The residue that catches the eye at this site is a phenylalanine at the end of a target helix, just past a stretch of leucines, alanines and lysines. The target is an MCpol domain-containing protein from Pseudoalteromonas, possibly just one domain of it, and the binder is a 68-residue helical minibinder.

Target sequence: MYIVFDGDEIGKQLEKLIFSDCLEQAASYSALIAMELQQIREHLIASGCEVVFCGGDSILVKASSDFIVSPELLSKNGITWSVGVGEKPSDAALALKKAKAFGRNRVEIFGVE

Starting binder: MIERVLEILEDAAENEEQLRLVRRYRRMVERSDDKAEVLFDAFEDMAGNLSRRKKQEVWDLAVAVARQ

Folding the sequences together gives this model.
């Protein structure tokens, strides 16, 4: 199965900081996002997932069918993540859209289940 | 199903800007080879104006369009 993580409103927050000329805070926020994404990546690799891509504020992995997304990954250090799960990458992407539409900071599953 | 989704989103619009946005999506759906993708995008933009029940209805309809 495929799992995609996407940081909630990352671009919006960075845009807000840039328009306020808060460049030091923007850099610190960007560094925090990168660190959180790396921690998610390391956790997923340690759990046996195969990384398809990882960059910016998103990560897509291939996982075994018995893998379960740990709830602790969805909220750390004031950053929340939306997660989509599906049999195919396109199913995971649709589930991610559902997660964002239904409130963010949540896991949605699309497909057979 | 497509028309029902657009009707729900149009009814959910709270100002002229949102109404223009939904009308833009209606035109995009008419011209698109991937109509479901346009509906998912429209839903994401307008979801904040919908009750949970309406979110679920729109989602189910858009999925049904995708599975045609």
């Amino acid at each position: 199965m495929y799992i995609v993580f996407d940081g909630d409103e990352i671009g919006k927050q960075l845009e807000k900081l840039i328009f306020s000329d808060c460049l030091e805070q923007a850099a610190s926020y960007s560094a925090l996002i990168a660190m959180e994404l790396q921690q998610i990546r390391e956790h997923l690799i340690a759990s046996g997932c195969e990384v398809v891509f990882c960059g910016g504020d998103s990560i897509l992995v291939k996982a075994s069918s018995d893998f379960i997304v740990s709830p602790e990954l969805l909220s750390k250090n004031g950053i929340t993540w939306s997660v989509g799960v599906g049999e195919k990458p396109s199913d995971a992407a649709l589930a991610l859209k559902k997660a964002k539409a239904f409130g963010r900071n949540r896991v949605e599953i699309f497909g057979v289940e | 199903m497509i028309e029902r989704v657009l009707e729900i989103l149009e009814d959910a619009a709270e100002n002229e800007e949102q109404l223009r946005l939904v009308r833009r999506y209606r035109r995009m759906v008419e011209r698109s080879d991937d109509k479901a993708e346009v509906l998912f995008d429209a839903f994401e933009d307008m979801a904040g104006n919908l009750s949970r029940r309406k979110k679920q209805e729109v989602w189910d309809l858009a999925v049904a369009v995708a599975r045609q």

That phenylalanine is Phe102. Its helix also carries Leu94, Lys97, Lys98, Lys100 and Ala101, while Arg104 and Phe110 lie in loops nearby. The binder faces them with helices 3 and 4.

All structures and outcomes here are computed, with no affinity measurements behind them. Each step makes one swap in the baseline, the best design up to that point, and is judged against it.

## Step 1: V63N

The binder is changed by V63N, on helix 4, where the valine rests against the target's Phe110. What is predicted to follow for binding is impairment. The complex can't be modelled reliably, so there are no new contacts to read. Asparagine is polar and a poor helix former, and either trait could hurt beside an aromatic ring. Val63 stays.

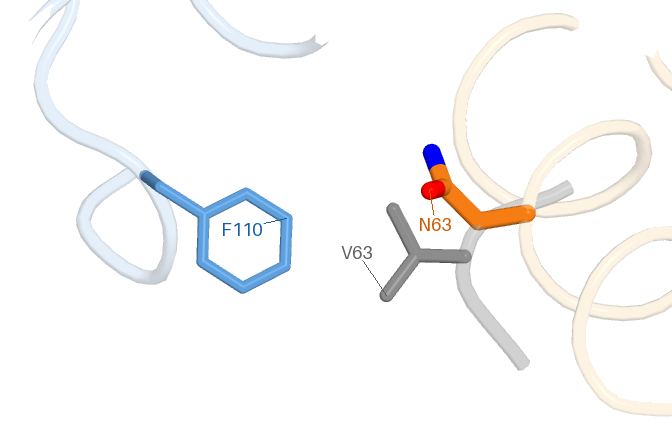
V63N beside the target's Phe110, with the old side chain in gray, the new one in orange and target residues in blue. These views use one predicted model apiece and draw its polar contacts as dashes; only those that persist from model to model count as bonds in the text.

## Step 2: F43V

F43V shrinks a helix 3 residue that lies against the target's Ala101 and Phe102. In the prediction, it appears inconsequential for binding. Take that cautiously, because the variant's placement on the target is uncertain. A smaller hydrophobic residue may be enough here, but the baseline keeps Phe43.

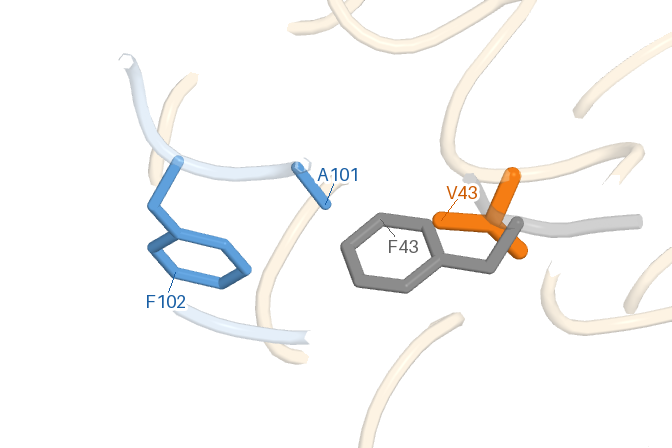
F43V with the target's Ala101 and Phe102.

## Step 3: K55F

The binder's Lys55, on helix 4, hydrogen bonds to the backbone of the target's Ala101 and leans on Phe102. The K55F variant is predicted to lose affinity. No trustworthy arrangement emerges, but a phenyl ring cannot donate that hydrogen bond, and it may fit less easily than a flexible chain. The swap is dropped.

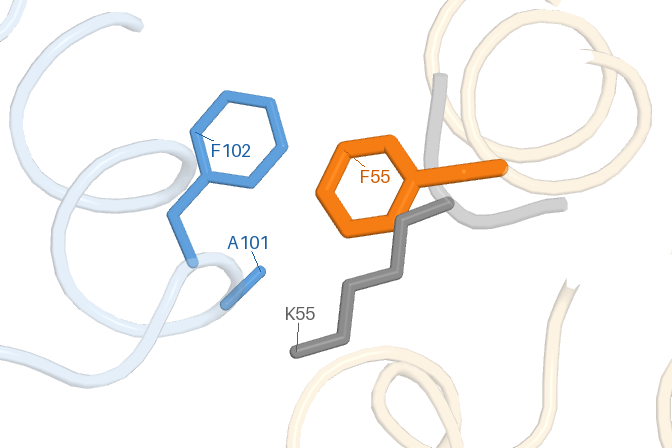
K55F at the target's Ala101 and Phe102.

## Step 4: K55Q

K55Q puts a neutral amide in place of the same lysine, the one touching Ala101 and Phe102. It renders the binder less potent at binding the target, as modelled, and the docking is again unclear. Glutamine can donate hydrogen bonds, so that ability alone seems insufficient. Both results would fit a need for lysine's reach or its charge, which suits the exposed carbonyls at a helix end. Lys55 stays.

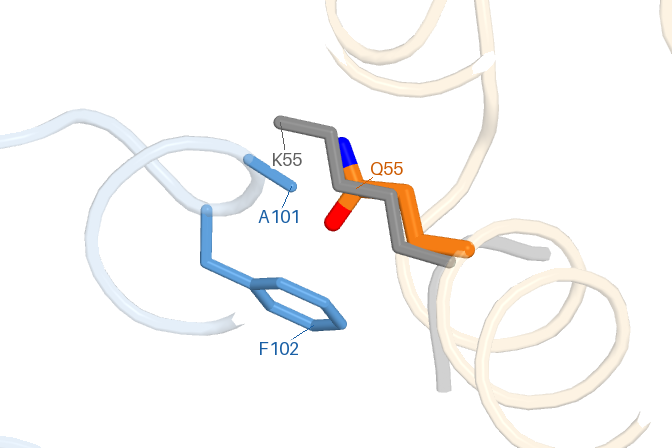
K55Q near the target's Ala101 and Phe102.

## Step 5: E37D

The binder is changed by E37D, shortening a helix 3 glutamate that only grazes the target's Lys97. The computed result is no net effect on binding. The aspartate makes no lasting contact with the target, and presumably there was little to lose. The baseline keeps Glu37.

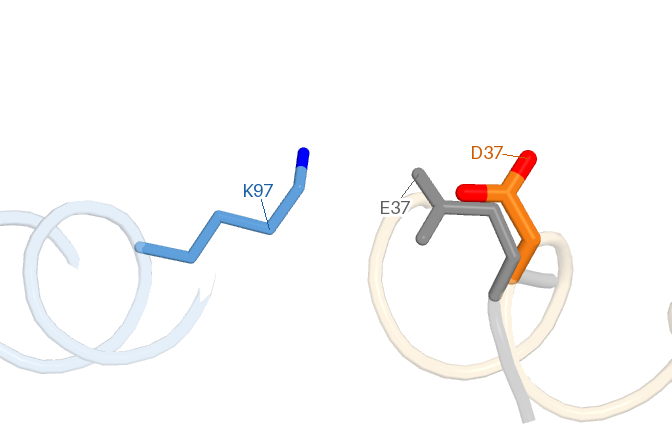
E37D and the target's Lys97.

## Step 6: F40Y

F40Y adds a hydroxyl to the helix 3 ring that sits on the target's Leu94. It appears to make little difference to predicted binding. Tyr40 still covers Leu94, although the binder's Trp59 and Val63 lose touch with Phe110. Keeping the ring probably preserves what matters at this position. The swap isn't carried forward.

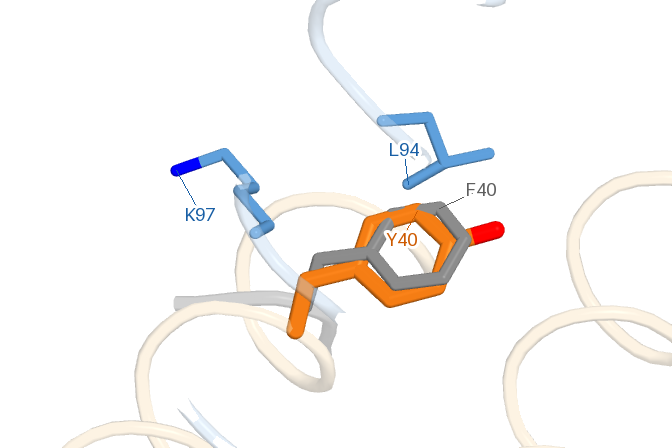
F40Y with the target's Leu94 and Lys97.

## Step 7: F40K

F40K trades that same ring on Leu94 for a charged chain. This variant is expected to lose affinity, and it has no dependable binding geometry. Since tyrosine is tolerated, the likely problem is losing the flat hydrophobic surface, bringing a positive charge near the target's Lys97, or both. Phe40 stays.

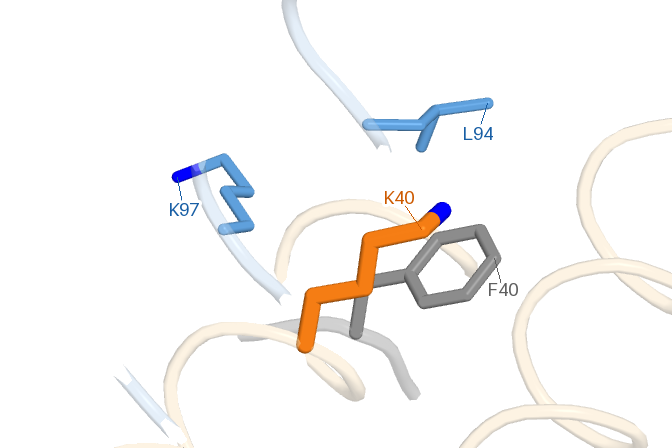
F40K beside the target's Leu94 and Lys97.

## Step 8: D41Y

The binder's Asp41, on helix 3, forms a salt bridge with the target's Lys97. D41Y renders the binder less potent at binding in the prediction. Where the tyrosine would sit is unresolved. It removes a negative charge facing a lysine-rich helix and adds considerable bulk, and either could be the cost. The baseline is unchanged.

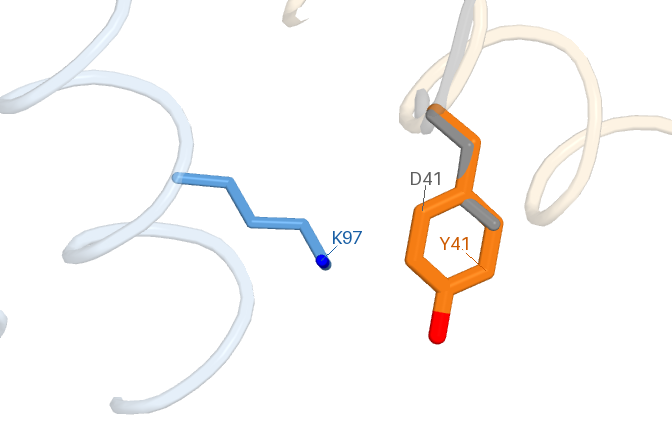
D41Y and the target's Lys97.

## Step 9: F43W

The binder is changed by F43W, enlarging the ring that meets Ala101 and Phe102. What follows for modelled binding is impairment, with no convincing fit to inspect. Given that valine comes out roughly even, my guess is that this spot has limited room and the indole crowds it. Phe43 stays.

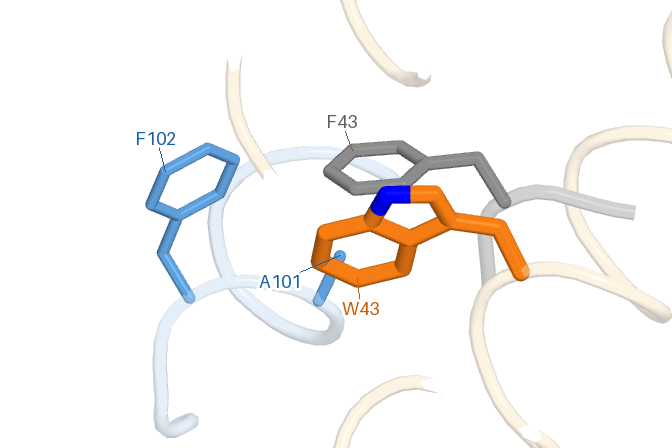
F43W against the target's Ala101 and Phe102.

## Step 10: R67M

R67M replaces an arginine near the end of helix 4 that just brushes the target's Phe110. It appears neutral for computed binding. Met67 does settle onto Phe110, and the binder's Phe40 picks up Lys97. Meanwhile, its Glu44 gives up a salt bridge to Lys97 and lies against Lys100. The gains and losses may simply cancel, and the swap isn't kept.

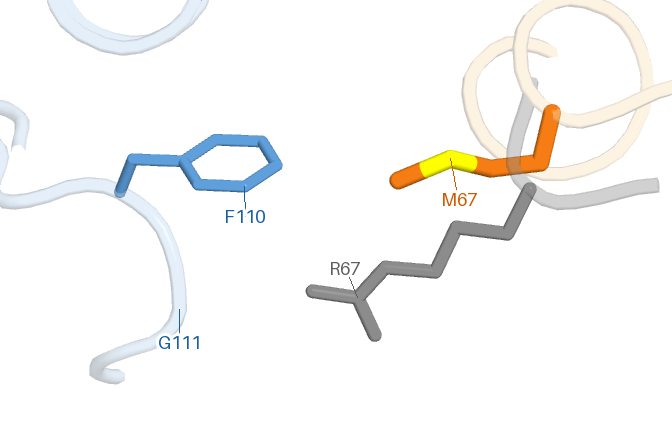
R67M with the target's Phe110 and Gly111.

## Step 11: R67Q

R67Q puts an uncharged polar residue in place of that arginine at the edge of Phe110. The variant is predicted to keep its affinity, though its position on the target is doubtful. Together with the methionine result, this suggests that the arginine's charge contributes little. The baseline stays as it is.

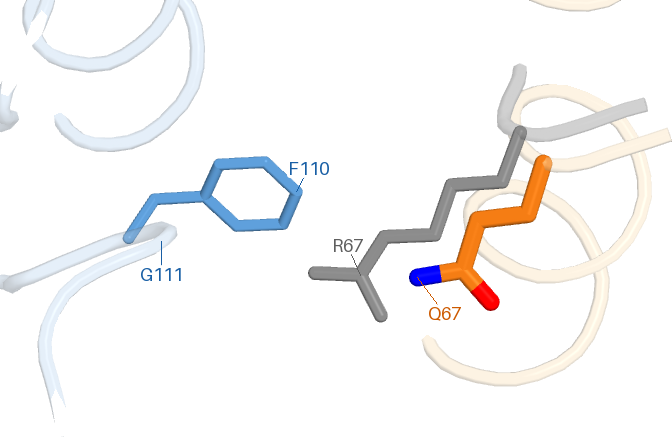
R67Q near the target's Phe110 and Gly111.

## Step 12: R52E

The binder's Arg52, on helix 4, sits close to a like charge, the target's Arg106. R52E leaves the binder neither more nor less potent at binding, according to the model. Glu52 only skims Phe102 and forms no salt bridge with Arg106. The apparent repulsion is probably weak, as it often is between flexible, solvated side chains. Arg52 stays.

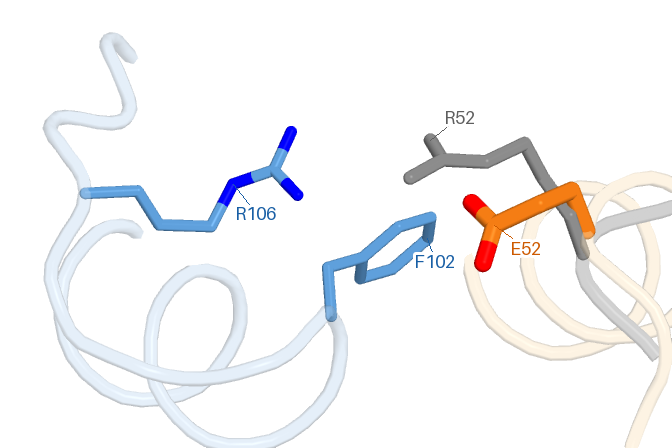
R52E with the target's Phe102 and Arg106.

## Step 13: A66F

The binder is changed by A66F, at a helix 4 position with no consistent target contact. What is predicted to follow is enhanced binding. Phe66 reaches both Leu94 and Phe110, while the binder's Trp59 comes off Leu94. The ring likely buries hydrophobic surface that a methyl group is too short to cover. A66F joins the baseline.

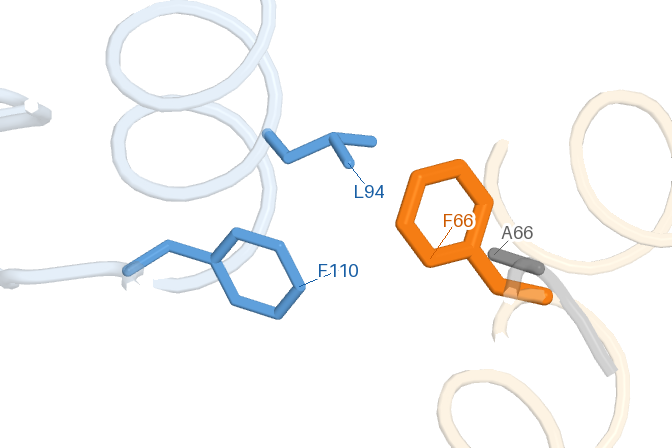
A66F with the target's Leu94 and Phe110.

## Step 14: E44D

E44D shortens the helix 3 glutamate that pairs with the target's Lys97. It appears detrimental to predicted binding, and the modelled complex becomes unreliable. The charge is unchanged, so I suspect lost reach, or aspartate's weaker preference for helices. The baseline keeps Glu44 along with Phe66.

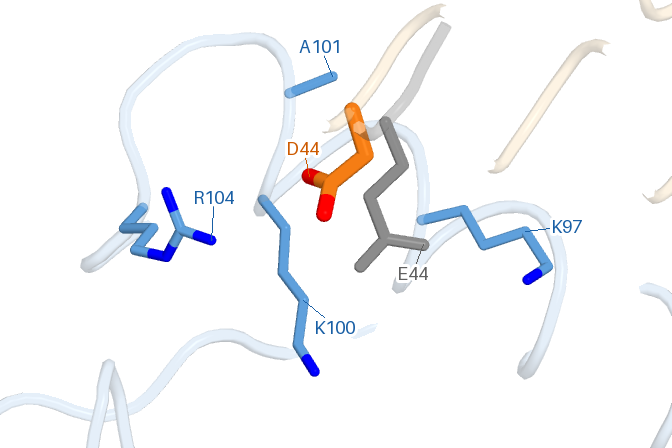
E44D among the target's Lys97, Lys100, Ala101 and Arg104.

## Step 15: R67F

In the current baseline, the binder's Arg67 makes only glancing contact with the target's Gly111 and Glu113. The R67F variant gains affinity in the prediction. Phe67 lies against Leu94 and Phe110, beside the binder's Phe66.

The rest of the interface shifts too. The binder's Glu37 takes over the Lys97 salt bridge from Asp41 and Glu44, Phe40 meets Lys97, and Glu44 rests on Lys100. Lys55 loses its hydrogen bond to Ala101.

A broad ring may cover the hydrophobic patch better than methionine or glutamine can. Those were tried without Phe66, however, so the comparison is imperfect. R67F joins the baseline.

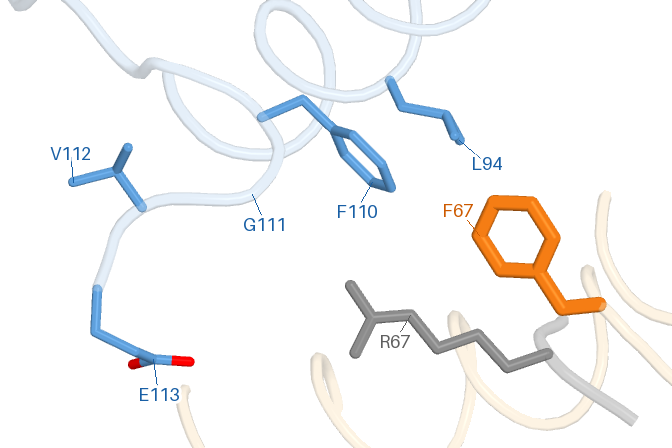
R67F with the target's Leu94, Phe110, Gly111 and Glu113.

## Step 16: W59Y

The binder's Trp59, on helix 4, now touches the target's Leu94, Lys97, Lys98 and Phe102. W59Y renders the binder far more potent at binding the target, as computed. Tyr59 stays against Leu94 and Lys98 and adds a hydrogen bond to the backbone of Leu94. The binder's Gln56 gains a hydrogen bond to Lys98, and its Val63 now meets Leu94 and Phe110. The smaller ring plausibly lets helix 4 seat better while the hydroxyl anchors it. This swap is kept.

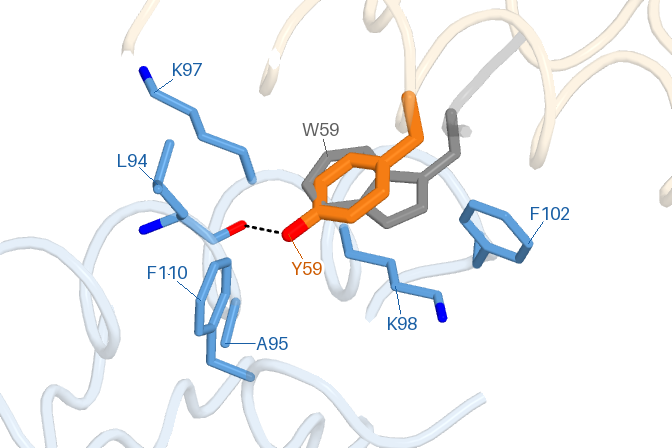
W59Y with the target's Leu94, Lys97, Lys98, Phe102 and Phe110.

## The resulting design

The best design overall carries A66F, R67F and W59Y. Its predicted binding is far better than that of the starting binder, and its interface is modelled with confidence.

Final binder: MIERVLEILEDAAENEEQLRLVRRYRRMVERSDDKAEVLFDAFEDMAGNLSRRKKQEVYDLAVAVFFQ

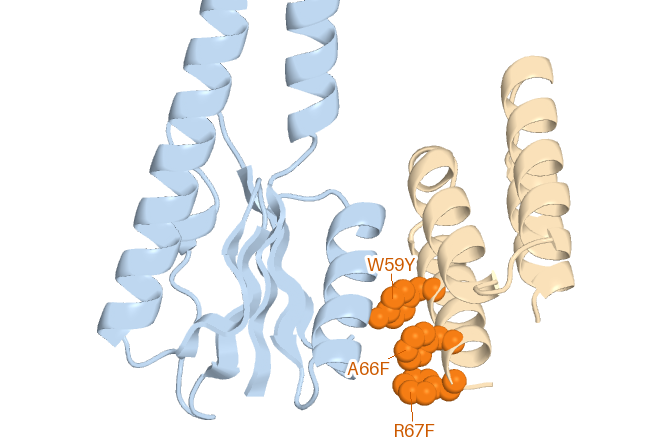
The whole final complex, with the target in pale blue, the binder in pale orange and the side chains that differ from the start as orange spheres.

## What this target wants

Above all, the predictions favor hydrophobic cover for the target's Leu94 and Phe110. That means phenylalanines at binder positions 66 and 67, valine at 63 and an aromatic ring at 40. In the final model, Phe67 and Val63 touch both residues, Phe66 spans Ser90 and Leu94, and Phe40 lies on Leu94 and Lys97. At position 59, tyrosine is strongly favored over tryptophan, likely for its size and its hydrogen bond to the target's backbone.

Around the target's Ala101 and Phe102, the predictions favor lysine at binder position 55 and a hydrophobic residue no larger than phenylalanine at 43. Facing the target's basic residues, they favor keeping the acids on helix 3. Glu37 ends up paired with Lys97 and Glu44 with Arg104, while Asp41 was tested only when it still held its salt bridge.

The swaps to avoid, on these predictions, are asparagine at 63, lysine at 40, tyrosine at 41, tryptophan at 43, aspartate at 44, and phenylalanine or glutamine at 55. Shortening the acid at 37 or reversing the charge at 52 makes little computed difference in the starting design.